Q: A tryptophan sits among the helices at this binding site. The target is the phage gp6-like head-tail connector protein from Limosilactobacillus mucosae: MLTEQFYKHWSGDKLDSIQCDTRFVDDINDDLQYFIDAETGMCCDDGYTRDELSLYVDDDKLIDEIMKVACHRYGCEMFGDEIRAEHPEQVLQAMMTVYAWIVFSKEMK

The starting design is an 83-residue minibinder: GLSLLQQLLLAGIEAYKDSPFIPESKKERVMESVFTIYGYIKLKEKGFSDDEALEAAEEFVDNNPIDDLEEFFELLDEFVENQ

Predicted complex (target, then binder):
């Protein structure tokens, strides 16, 4: 059983990014992914976390507030719809916080 | 007993305990972060600014241990009501 898998993504003949399929799970138990930008070395979630949150929250302002707090807690920043940070564990922790929030908020009325 | 919400949060924390990427000490911080989001949202609903809500929620969560989830929810809700 593989614990992690890494995939290279190319833009023409230039390495664009490295994808890591992790053992972490989202709110429906699918594996989480993070990406490393080949030029900068910055880590991101390619916008998947905000996309998933938008399935459960209809208010873009509220979505942005949740993402803002989650990123703040781990030293991440939002760049467009992406979580970005220097280290993978920062991005993963922010992602997990949002997924935990989704699970948490399903029971709040 | 524990609400379904509390059970789901604990299940999420338990799933993180087996992760090879996150030190055990970081898993408690995820739980604290979820409660910070909750407090932030509730304070914003009362009309606090972004900065005021974030500062107050973080201060409460960082200064109050999460020993009993039901008790912690009650304390956090009471804190928000008194702001």
């Amino acid at each position: 059983m593989l614990t992690e898998q890494f995939y290279k993504h190319w833009s023409g003949d230039k390495l664009d990014s490295i994808q890591c399929d992790t053992r972490f799970v989202d709110d429906i138990n699918d594996d989480l992914q993070y990406f490393i930008d080949a030029e900068t070395g910055m880590c991101c979630d390619d916008g998947y976390t905000r996309d998933e949150l938008s399935l459960y929250v209809d208010d873009d302002k509220l979505i942005d507030e949740i993402m803002k707090v989650a990123c703040h807690r781990y030293g991440c920043e939002m760049f467009g719809d992406e979580i970005r940070a220097e280290h993978p564990e920062q991005v993963l922790q922010a992602m997990m916080t949002v997924y935990a929030w989704i699970v948490f908020s399903k029971e709040m009325k | 007993g524990l609400s379904l919400l509390q059970q789901l949060l604990l299940a999420g924390i338990e799933a993180y305990k087996d992760s090879p990427f996150i030190p055990e000490s970081k898993k408690e911080r995820v739980m604290e972060s979820v409660f910070t989001i909750y407090g932030y949202i509730k304070l914003k609903e009362k009309g606090f600014s972004d900065d005021e809500a974030l500062e107050a929620a973080e201060e409460f969560v960082d200064n109050n241990p999460i020993d009993d989830l039901e008790e912690f929810f009650e304390l956090l809700d009471e804190f928000v009501e008194n702001q």

How do they meet?

A: That tryptophan is the target's Trp101, and the binder's second helix lays Ile37, Tyr38 and Ile41 against it. The binder's first helix reaches target Met96 and Phe104, while its third meets target His72 and Arg73. Every structure and binding outcome here is predicted, not measured. Each trial mutates the working design, meaning the best binder so far.

Q: After mutating Tyr16 to Ser, Ser33 to Arg and Ile41 to Arg, does predicted binding go down?

A: Yes, sharply, and no reliable complex emerges. In the starting binder, first-helix Tyr16 rests on target Met96. On the second helix, Ser33 hydrogen-bonds to target Arg73 and Tyr74, and Ile41 meets target Leu62 and Trp101. Long, charged arginines may fit poorly in these close quarters.

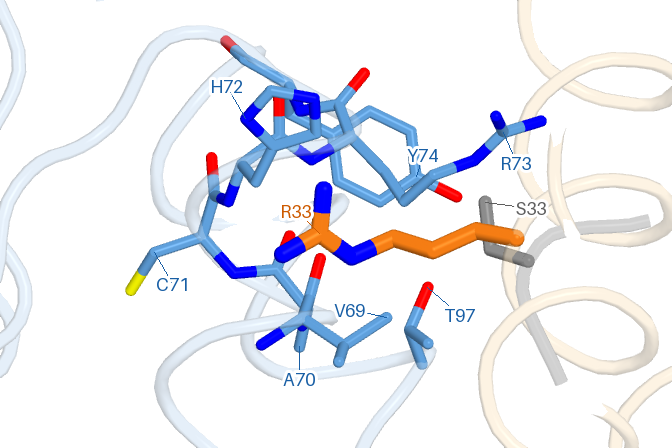
Ser33 to Arg overlaid on the earlier pose, with the old side chain gray, the new one orange, and target residues including Arg73, Tyr74 and Thr97 blue. Dashes in these pictures mark polar contacts in a single prediction; the discussion ignores those that don't recur across predictions.

Q: With Val30 to Ala and Tyr40 to Glu, is the modelled binder stronger or weaker?

A: Much weaker, with no dependable placement. On the second helix, Val30 has a backbone hydrogen bond to target Tyr74, and Tyr40 covers target Glu65 and Val69. Glutamate would replace that ring with a negative charge near Glu65, a plausible source of repulsion.

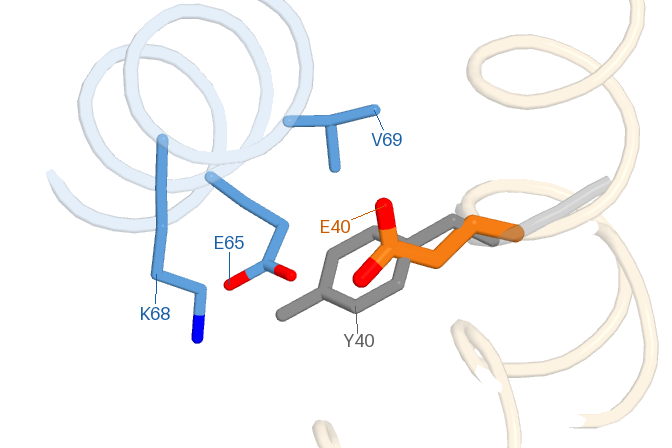
Tyr40 to Glu, beside target Glu65, Lys68 and Val69.

Q: Are Leu5 to Ile, Ile37 to Leu and Leu54 to Phe expected to improve or spoil binding?

A: To spoil it, and the new contacts are uncertain. Beforehand, first-helix Leu5 grazes target Glu107, Ile37 nestles among target Ile66, Val69 and Trp101, and third-helix Leu54 lies on target Val69 and His72. All stay hydrophobic, which suggests that shape matters too.

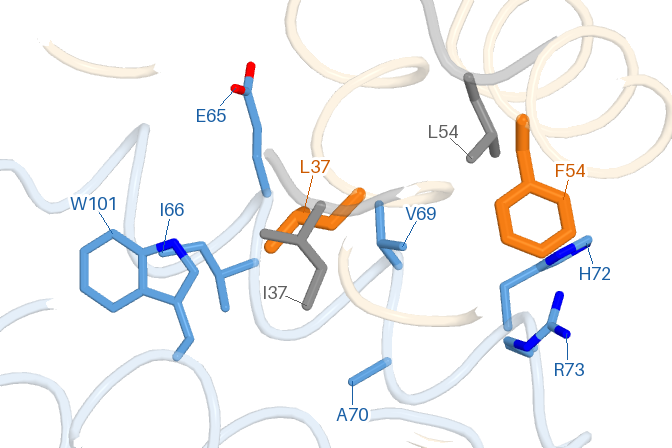
Ile37 to Leu and Leu54 to Phe, with target Ile66, Val69, His72 and Trp101.

Q: Is predicted binding worse or better with Ser33 to Ala and Tyr40 to Phe?

A: Better, so both join the working design. Each mutation removes a hydroxyl. Ala33 gives up serine's hydrogen bonds but still sits against target Arg73, Tyr74 and Thr97, and Phe40 keeps the contact with target Glu65 and Val69. Binder Asp50 now leans on target Lys68, while binder Lys44 loses its salt bridge to Glu65. Less polar side chains may be easier to bury here, though neither mutation can be credited alone.

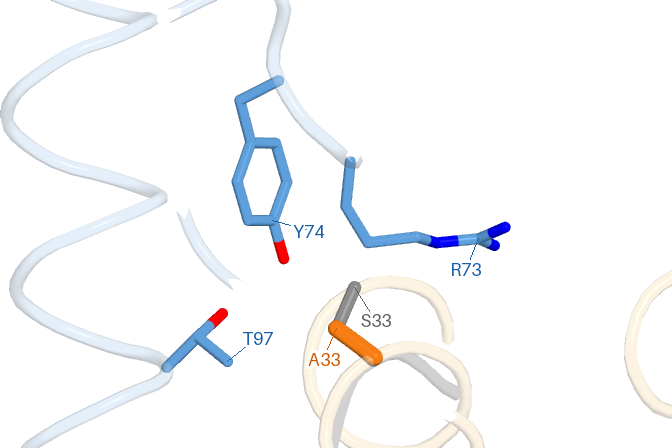
Ser33 to Ala, facing target Arg73, Tyr74 and Thr97.

Q: After Val30 to Thr and Leu54 to Arg, does computed binding fall?

A: Yes, steeply, leaving the binder's position unclear. In the working design, Val30 lightly touches target Tyr74, Met96, Thr97 and Ala100, and Leu54 covers target Val69 and His72. Both mutations add polarity at the interface, and their effects cannot be separated.

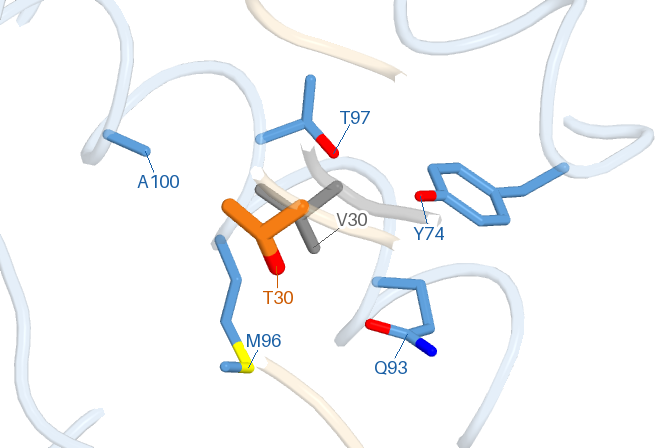
Val30 to Thr, near target Tyr74, Met96, Thr97 and Ala100.

Q: Do Leu5 to Lys, Ile41 to Gln and Glu58 to Arg make a stronger or weaker predicted binder?

A: A far weaker one, without a convincing bound arrangement. Leu5 normally meets target Met108, and Ile41 meets target Leu62 and Trp101. Third-helix Glu58 hydrogen-bonds to target His72 and forms a salt bridge with target Arg73. Making the greasy contacts polar and reversing that charge could each be costly.

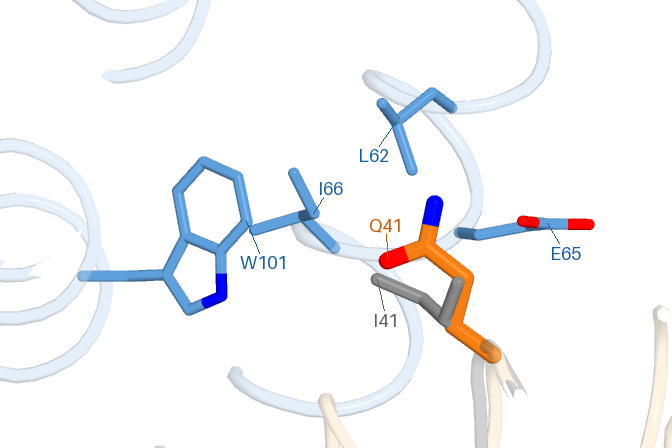
Ile41 to Gln, overlaid on the earlier pose beside target Leu62, Ile66 and Trp101.

Q: Do Phe21 to Leu, Lys26 to Met and Phe40 to Trp tend to improve or spoil modelled binding?

A: They spoil it badly, and no trustworthy interface remains. Before mutation, the binder's loop residue Phe21 touches target Val25, and second-helix Lys26 pairs with target Glu89 while lying along target Gln93. Methionine cannot keep that salt bridge, and tryptophan may be too large for Phe40's place on target Glu65 and Val69.

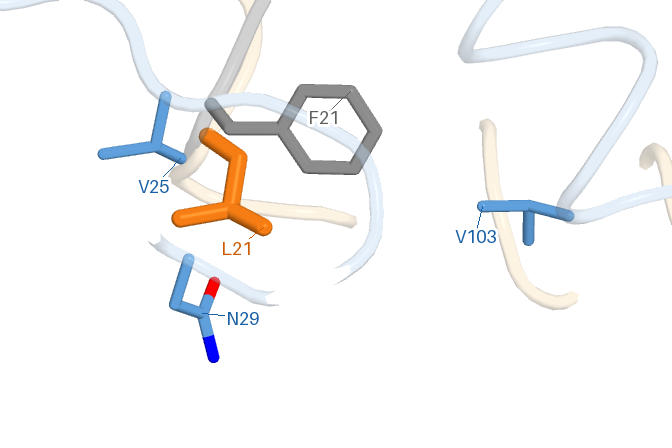
Phe21 to Leu, with target Val25, Asn29 and Val103.

Q: With Lys26 to Asp and Glu32 to Lys, is binding predicted to be worse or better?

A: Worse. Asp26 keeps no steady hold on the target, losing lysine's contacts with target Glu89 and Gln93. Second-helix Lys32 only brushes target Arg73, as the glutamate does. Each mutation brings a like charge toward a charged target residue, which may contribute.

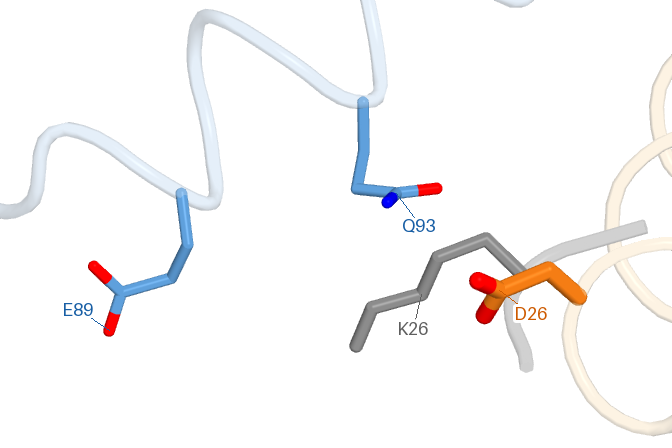
Lys26 to Asp, near target Glu89 and Gln93.

Q: After Thr36 to Ser and Ile37 to Phe, does expected binding drop?

A: Yes, greatly, and the binder cannot be placed with confidence. In the working design, second-helix Thr36 meets target Val69 and Arg73, while Ile37 fits among target Ile66, Val69 and Trp101. A rigid ring may crowd that space, and serine offers less packing surface than threonine.

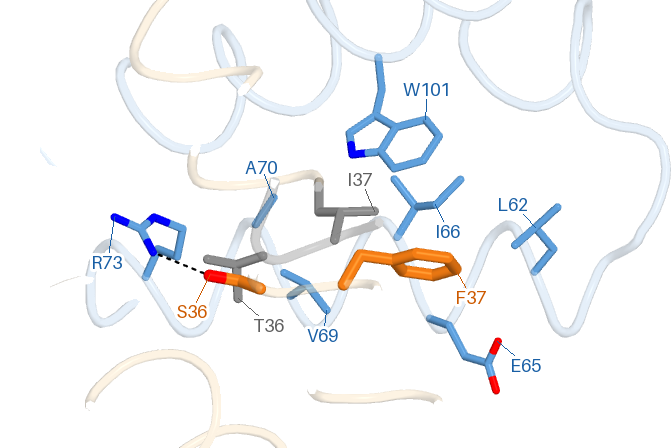
Ile37 to Phe and Thr36 to Ser, with target Ile66, Val69, Arg73 and Trp101.

Q: Which describes the prediction for Val30 to Asn with Asp50 to Trp, a stronger binder or a weaker one?

A: A much weaker one, with its docking unresolved. Third-helix Asp50 has a salt bridge to target Lys68 that tryptophan cannot make. Asparagine would also put a polar amide where Val30 skims target Met96 and Ala100. Either could account for the loss.

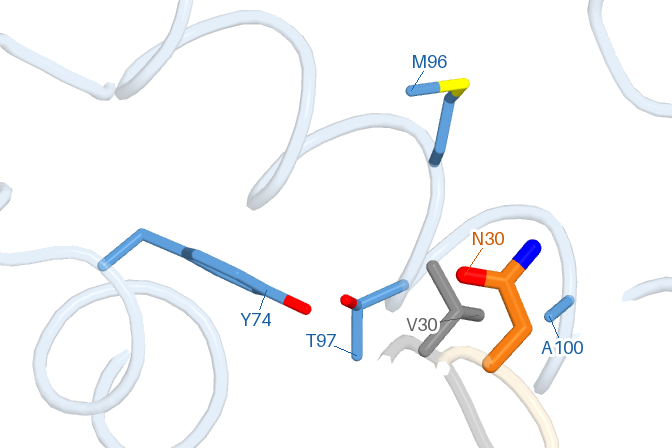
Val30 to Asn, beside target Tyr74, Met96, Thr97 and Ala100.

Q: Are Lys26 to Arg, Phe40 to Gln and Asp62 to His predicted to help or harm binding?

A: To harm it severely, with no credible pose. Arginine retains the charge that Lys26 offers target Glu89. However, glutamine removes the ring over target Glu65 and Val69, and histidine removes the third-helix charge that Asp62 pairs with target Arg73. Those seem the likelier costs.

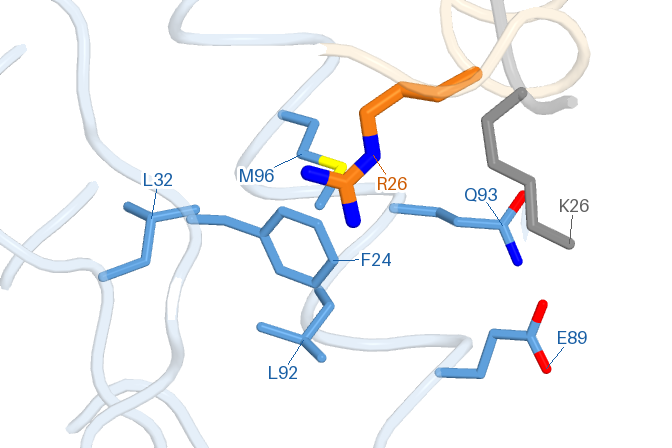
Lys26 to Arg, overlaid on the earlier pose near target Glu89, Gln93 and Met96.

Q: Is computed binding worse or better with Val34 to Lys, Phe40 to Leu and Glu58 to His?

A: Far worse, and the complex is too uncertain to read. Second-helix Val34 lies against target Trp101 and Phe104, probably a poor place to bury a charge. The variant also gives up Phe40's ring on target Val69 and Glu58's salt bridge to target Arg73.

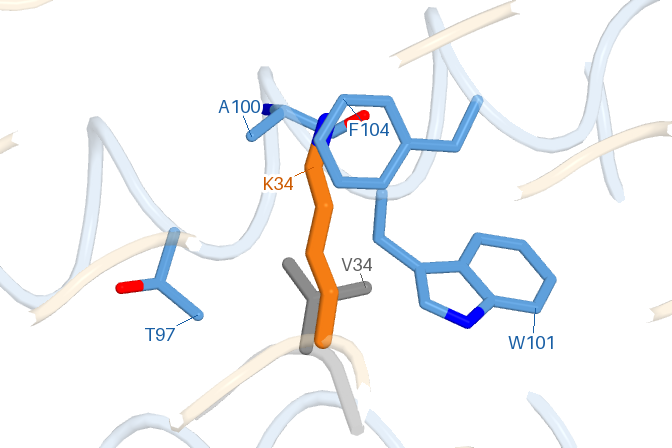
Val34 to Lys, overlaid on the earlier pose by target Ala100, Trp101 and Phe104.

Q: After Ile22 to Val and Lys26 to Phe, does predicted binding go down?

A: No, it goes up, and both mutations are carried forward. Phe26 loses the salt bridge to target Glu89 but keeps target Gln93 and reaches target Met96, which binder Val30 now also presses against. In the loop, residue 22 merely trades a faint touch on target Ala100 for one on Met96. Aromatic cover for the methionine is a plausible explanation, though Phe26 is not tested alone.

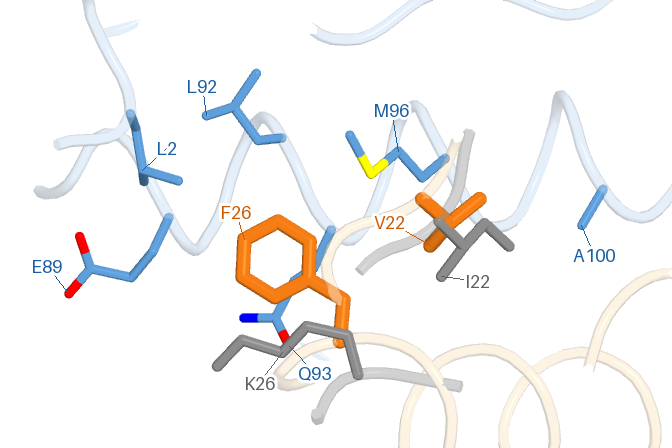
Lys26 to Phe and Ile22 to Val, with target Glu89, Gln93, Met96 and Ala100.

Q: With Tyr16 to Phe and Leu54 to Arg, is the modelled binder stronger or weaker than the working design?

A: Much weaker, with no well-defined binding mode. Tyr16 now rests on target Phe104, and Leu54 on target Val69 and His72. One mutation removes a hydroxyl and the other adds a charge, but the old contacts do not reveal which matters.

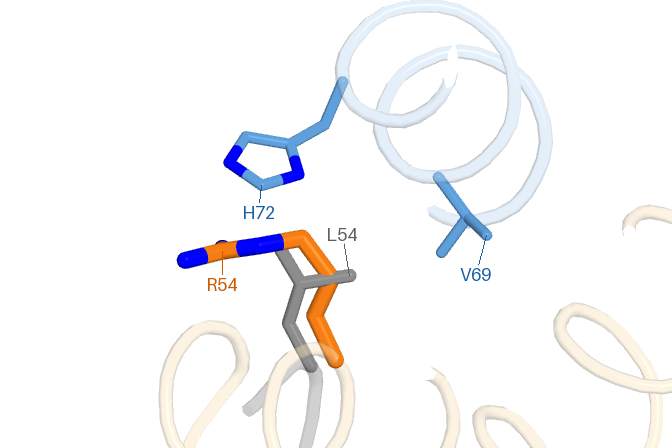
Leu54 to Arg, beside target Val69 and His72.

Q: Do Ala33 to Gly, Phe35 to Leu and Leu54 to Arg tend to improve or spoil predicted binding?

A: They improve it greatly, and all three enter the working design. Arg54 keeps leucine's contacts with target Val69 and His72 and adds a hydrogen bond to His72. Gly33 only grazes target Arg73, Tyr74 and Thr97, where alanine packs, and second-helix residue 35 has no steady target contact in either form. Binder Leu5, Phe26 and Arg29 gain packing on target Met108, Glu89 and Tyr74 respectively, while binder Thr36 and Ile37 lose some.

Glycine may let the helix settle differently. Since Arg54 also appears in two much weaker predicted binders, its effect seems to depend on the accompanying mutations, and its hydrogen bond alone cannot claim the gain.

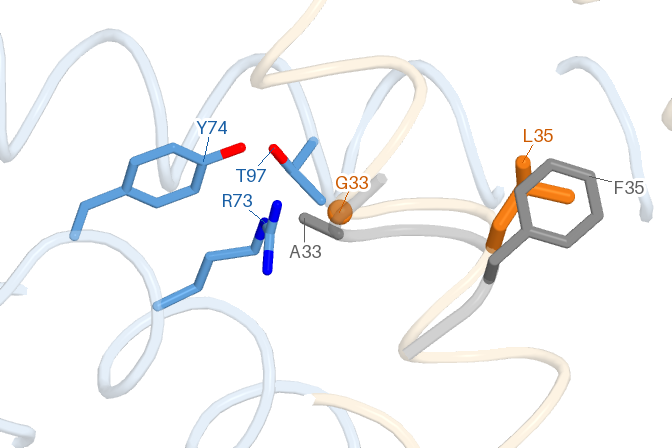
Ala33 to Gly and Phe35 to Leu, with target Arg73, Tyr74 and Thr97.

Q: Is expected binding worse or better with Gly12 to Met and Arg54 to Asn?

A: Far worse. First-helix Met12 packs against target Phe104, which glycine hardly reaches, and binder Asp51 gains a salt bridge to target Lys68. But the shorter Asn54 holds only target Val69, losing His72. Binder Leu5, Leu9 and Val30 also lose their packing on target Ser105, Trp101 and Thr97 respectively. Lost reach at 54 or added bulk at 12 could be responsible.

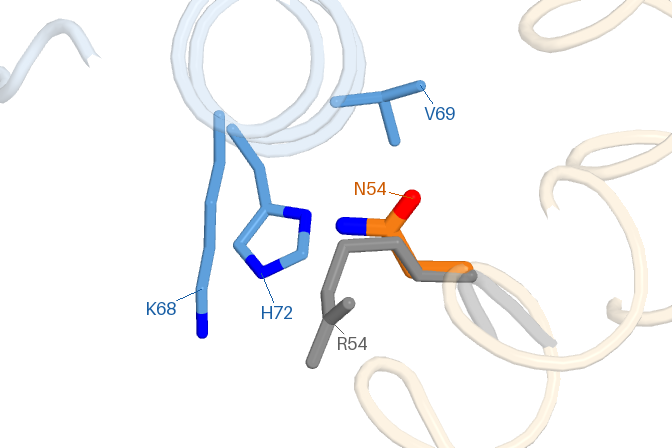
Arg54 to Asn, near target Lys68, Val69 and His72.

Q: After Phe21 to Lys and Ile37 to Trp, does modelled binding decline?

A: Yes, heavily, and no reliable placement is found. Lysine would bring a charge to Phe21's hydrophobic contact with target Val25. Tryptophan probably overfills Ile37's space against target Ile66 and Trp101, consistent with a preference for isoleucine's shape.

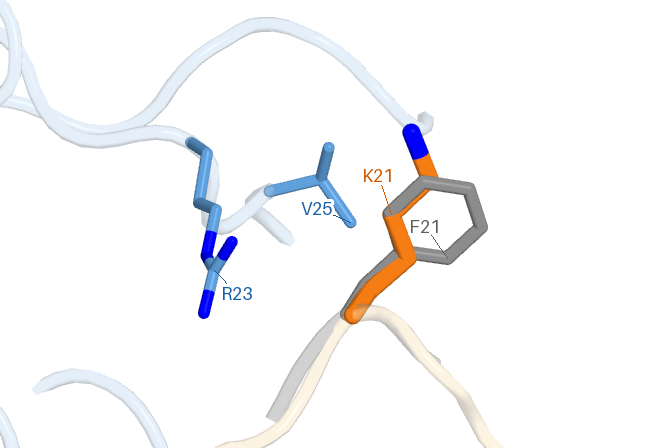
Phe21 to Lys, beside target Arg23 and Val25.

Q: Do Leu8 to Met and Val30 to Trp give a stronger or weaker binder in the prediction?

A: A far weaker one. First-helix Met8 keeps leucine's contact with target Glu107, while Trp30 retains target Met96 but loses target Thr97. Binder Phe26 gains target Phe24, yet binder Phe21, Pro23 and Tyr38 lose their packing on target Val25, Met96 and Trp101 respectively. The large ring may be prying the surfaces apart.

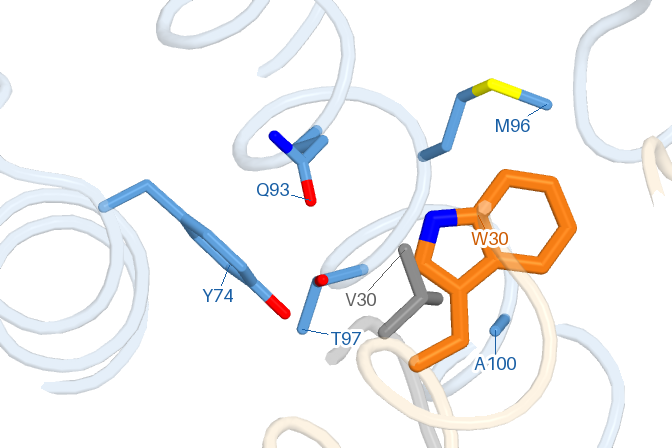
Val30 to Trp, with target Tyr74, Met96 and Thr97.

Q: Are Thr36 to Ile and Ile41 to Met expected to improve or spoil binding?

A: They seem to do neither, so the working design stays as it is. Ile36 packs against target Arg73, which threonine now only skims, and Met41 keeps target Trp101 while adding target Leu62. These hydrophobic replacements appear tolerated, but the extra contact brings no clear predicted benefit.

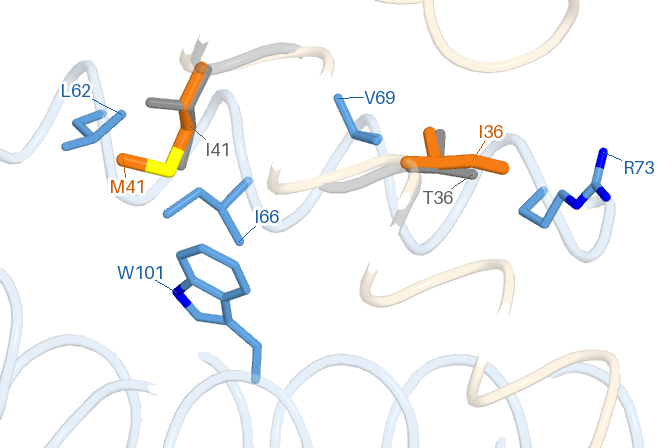
Ile41 to Met and Thr36 to Ile, with target Leu62, Arg73 and Trp101.

Q: Which design comes out best overall?

A: The one carrying Ile22 to Val, Lys26 to Phe, Ser33 to Gly by way of alanine, Phe35 to Leu, Tyr40 to Phe and Leu54 to Arg. It is predicted to bind far better than the start, with a confidently modelled interface. Its sequence is: GLSLLQQLLLAGIEAYKDSPFVPESFKERVMEGVLTIYGFIKLKEKGFSDDEAREAAEEFVDNNPIDDLEEFFELLDEFVENQ

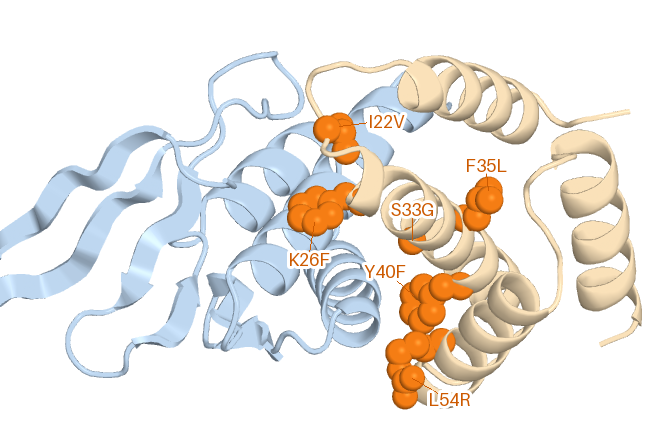
The whole final complex, with the target pale blue, the binder pale orange and side chains that differ from the start as orange spheres.

Q: What does this target want from a binder?

A: The predictions favor closely fitted hydrophobic cover for target Trp101 and Phe104, supplied by binder Leu9, Ile13, Tyr16, Val34, Ile37, Tyr38 and Ile41, with methionine apparently tolerated at 41. They favor phenylalanine at binder position 26 and valine at 30 against target Met96, a very small residue at 33, and phenylalanine at 40 over target Glu65 and Val69. At the polar edge, binder Arg54 and Glu58 hydrogen-bond to target His72, while binder Glu32 and Lys44 pair with target Arg73 and Glu65 respectively.

They disfavor charged or polar replacements at binder positions 34, 40 and 41, arginine at 33, loss of the acid at 58, and every replacement tried for Val30 or Ile37. Because every trial combines mutations, these preferences are inferred from combinations, and a residue seen in a poor variant can still belong in a better one.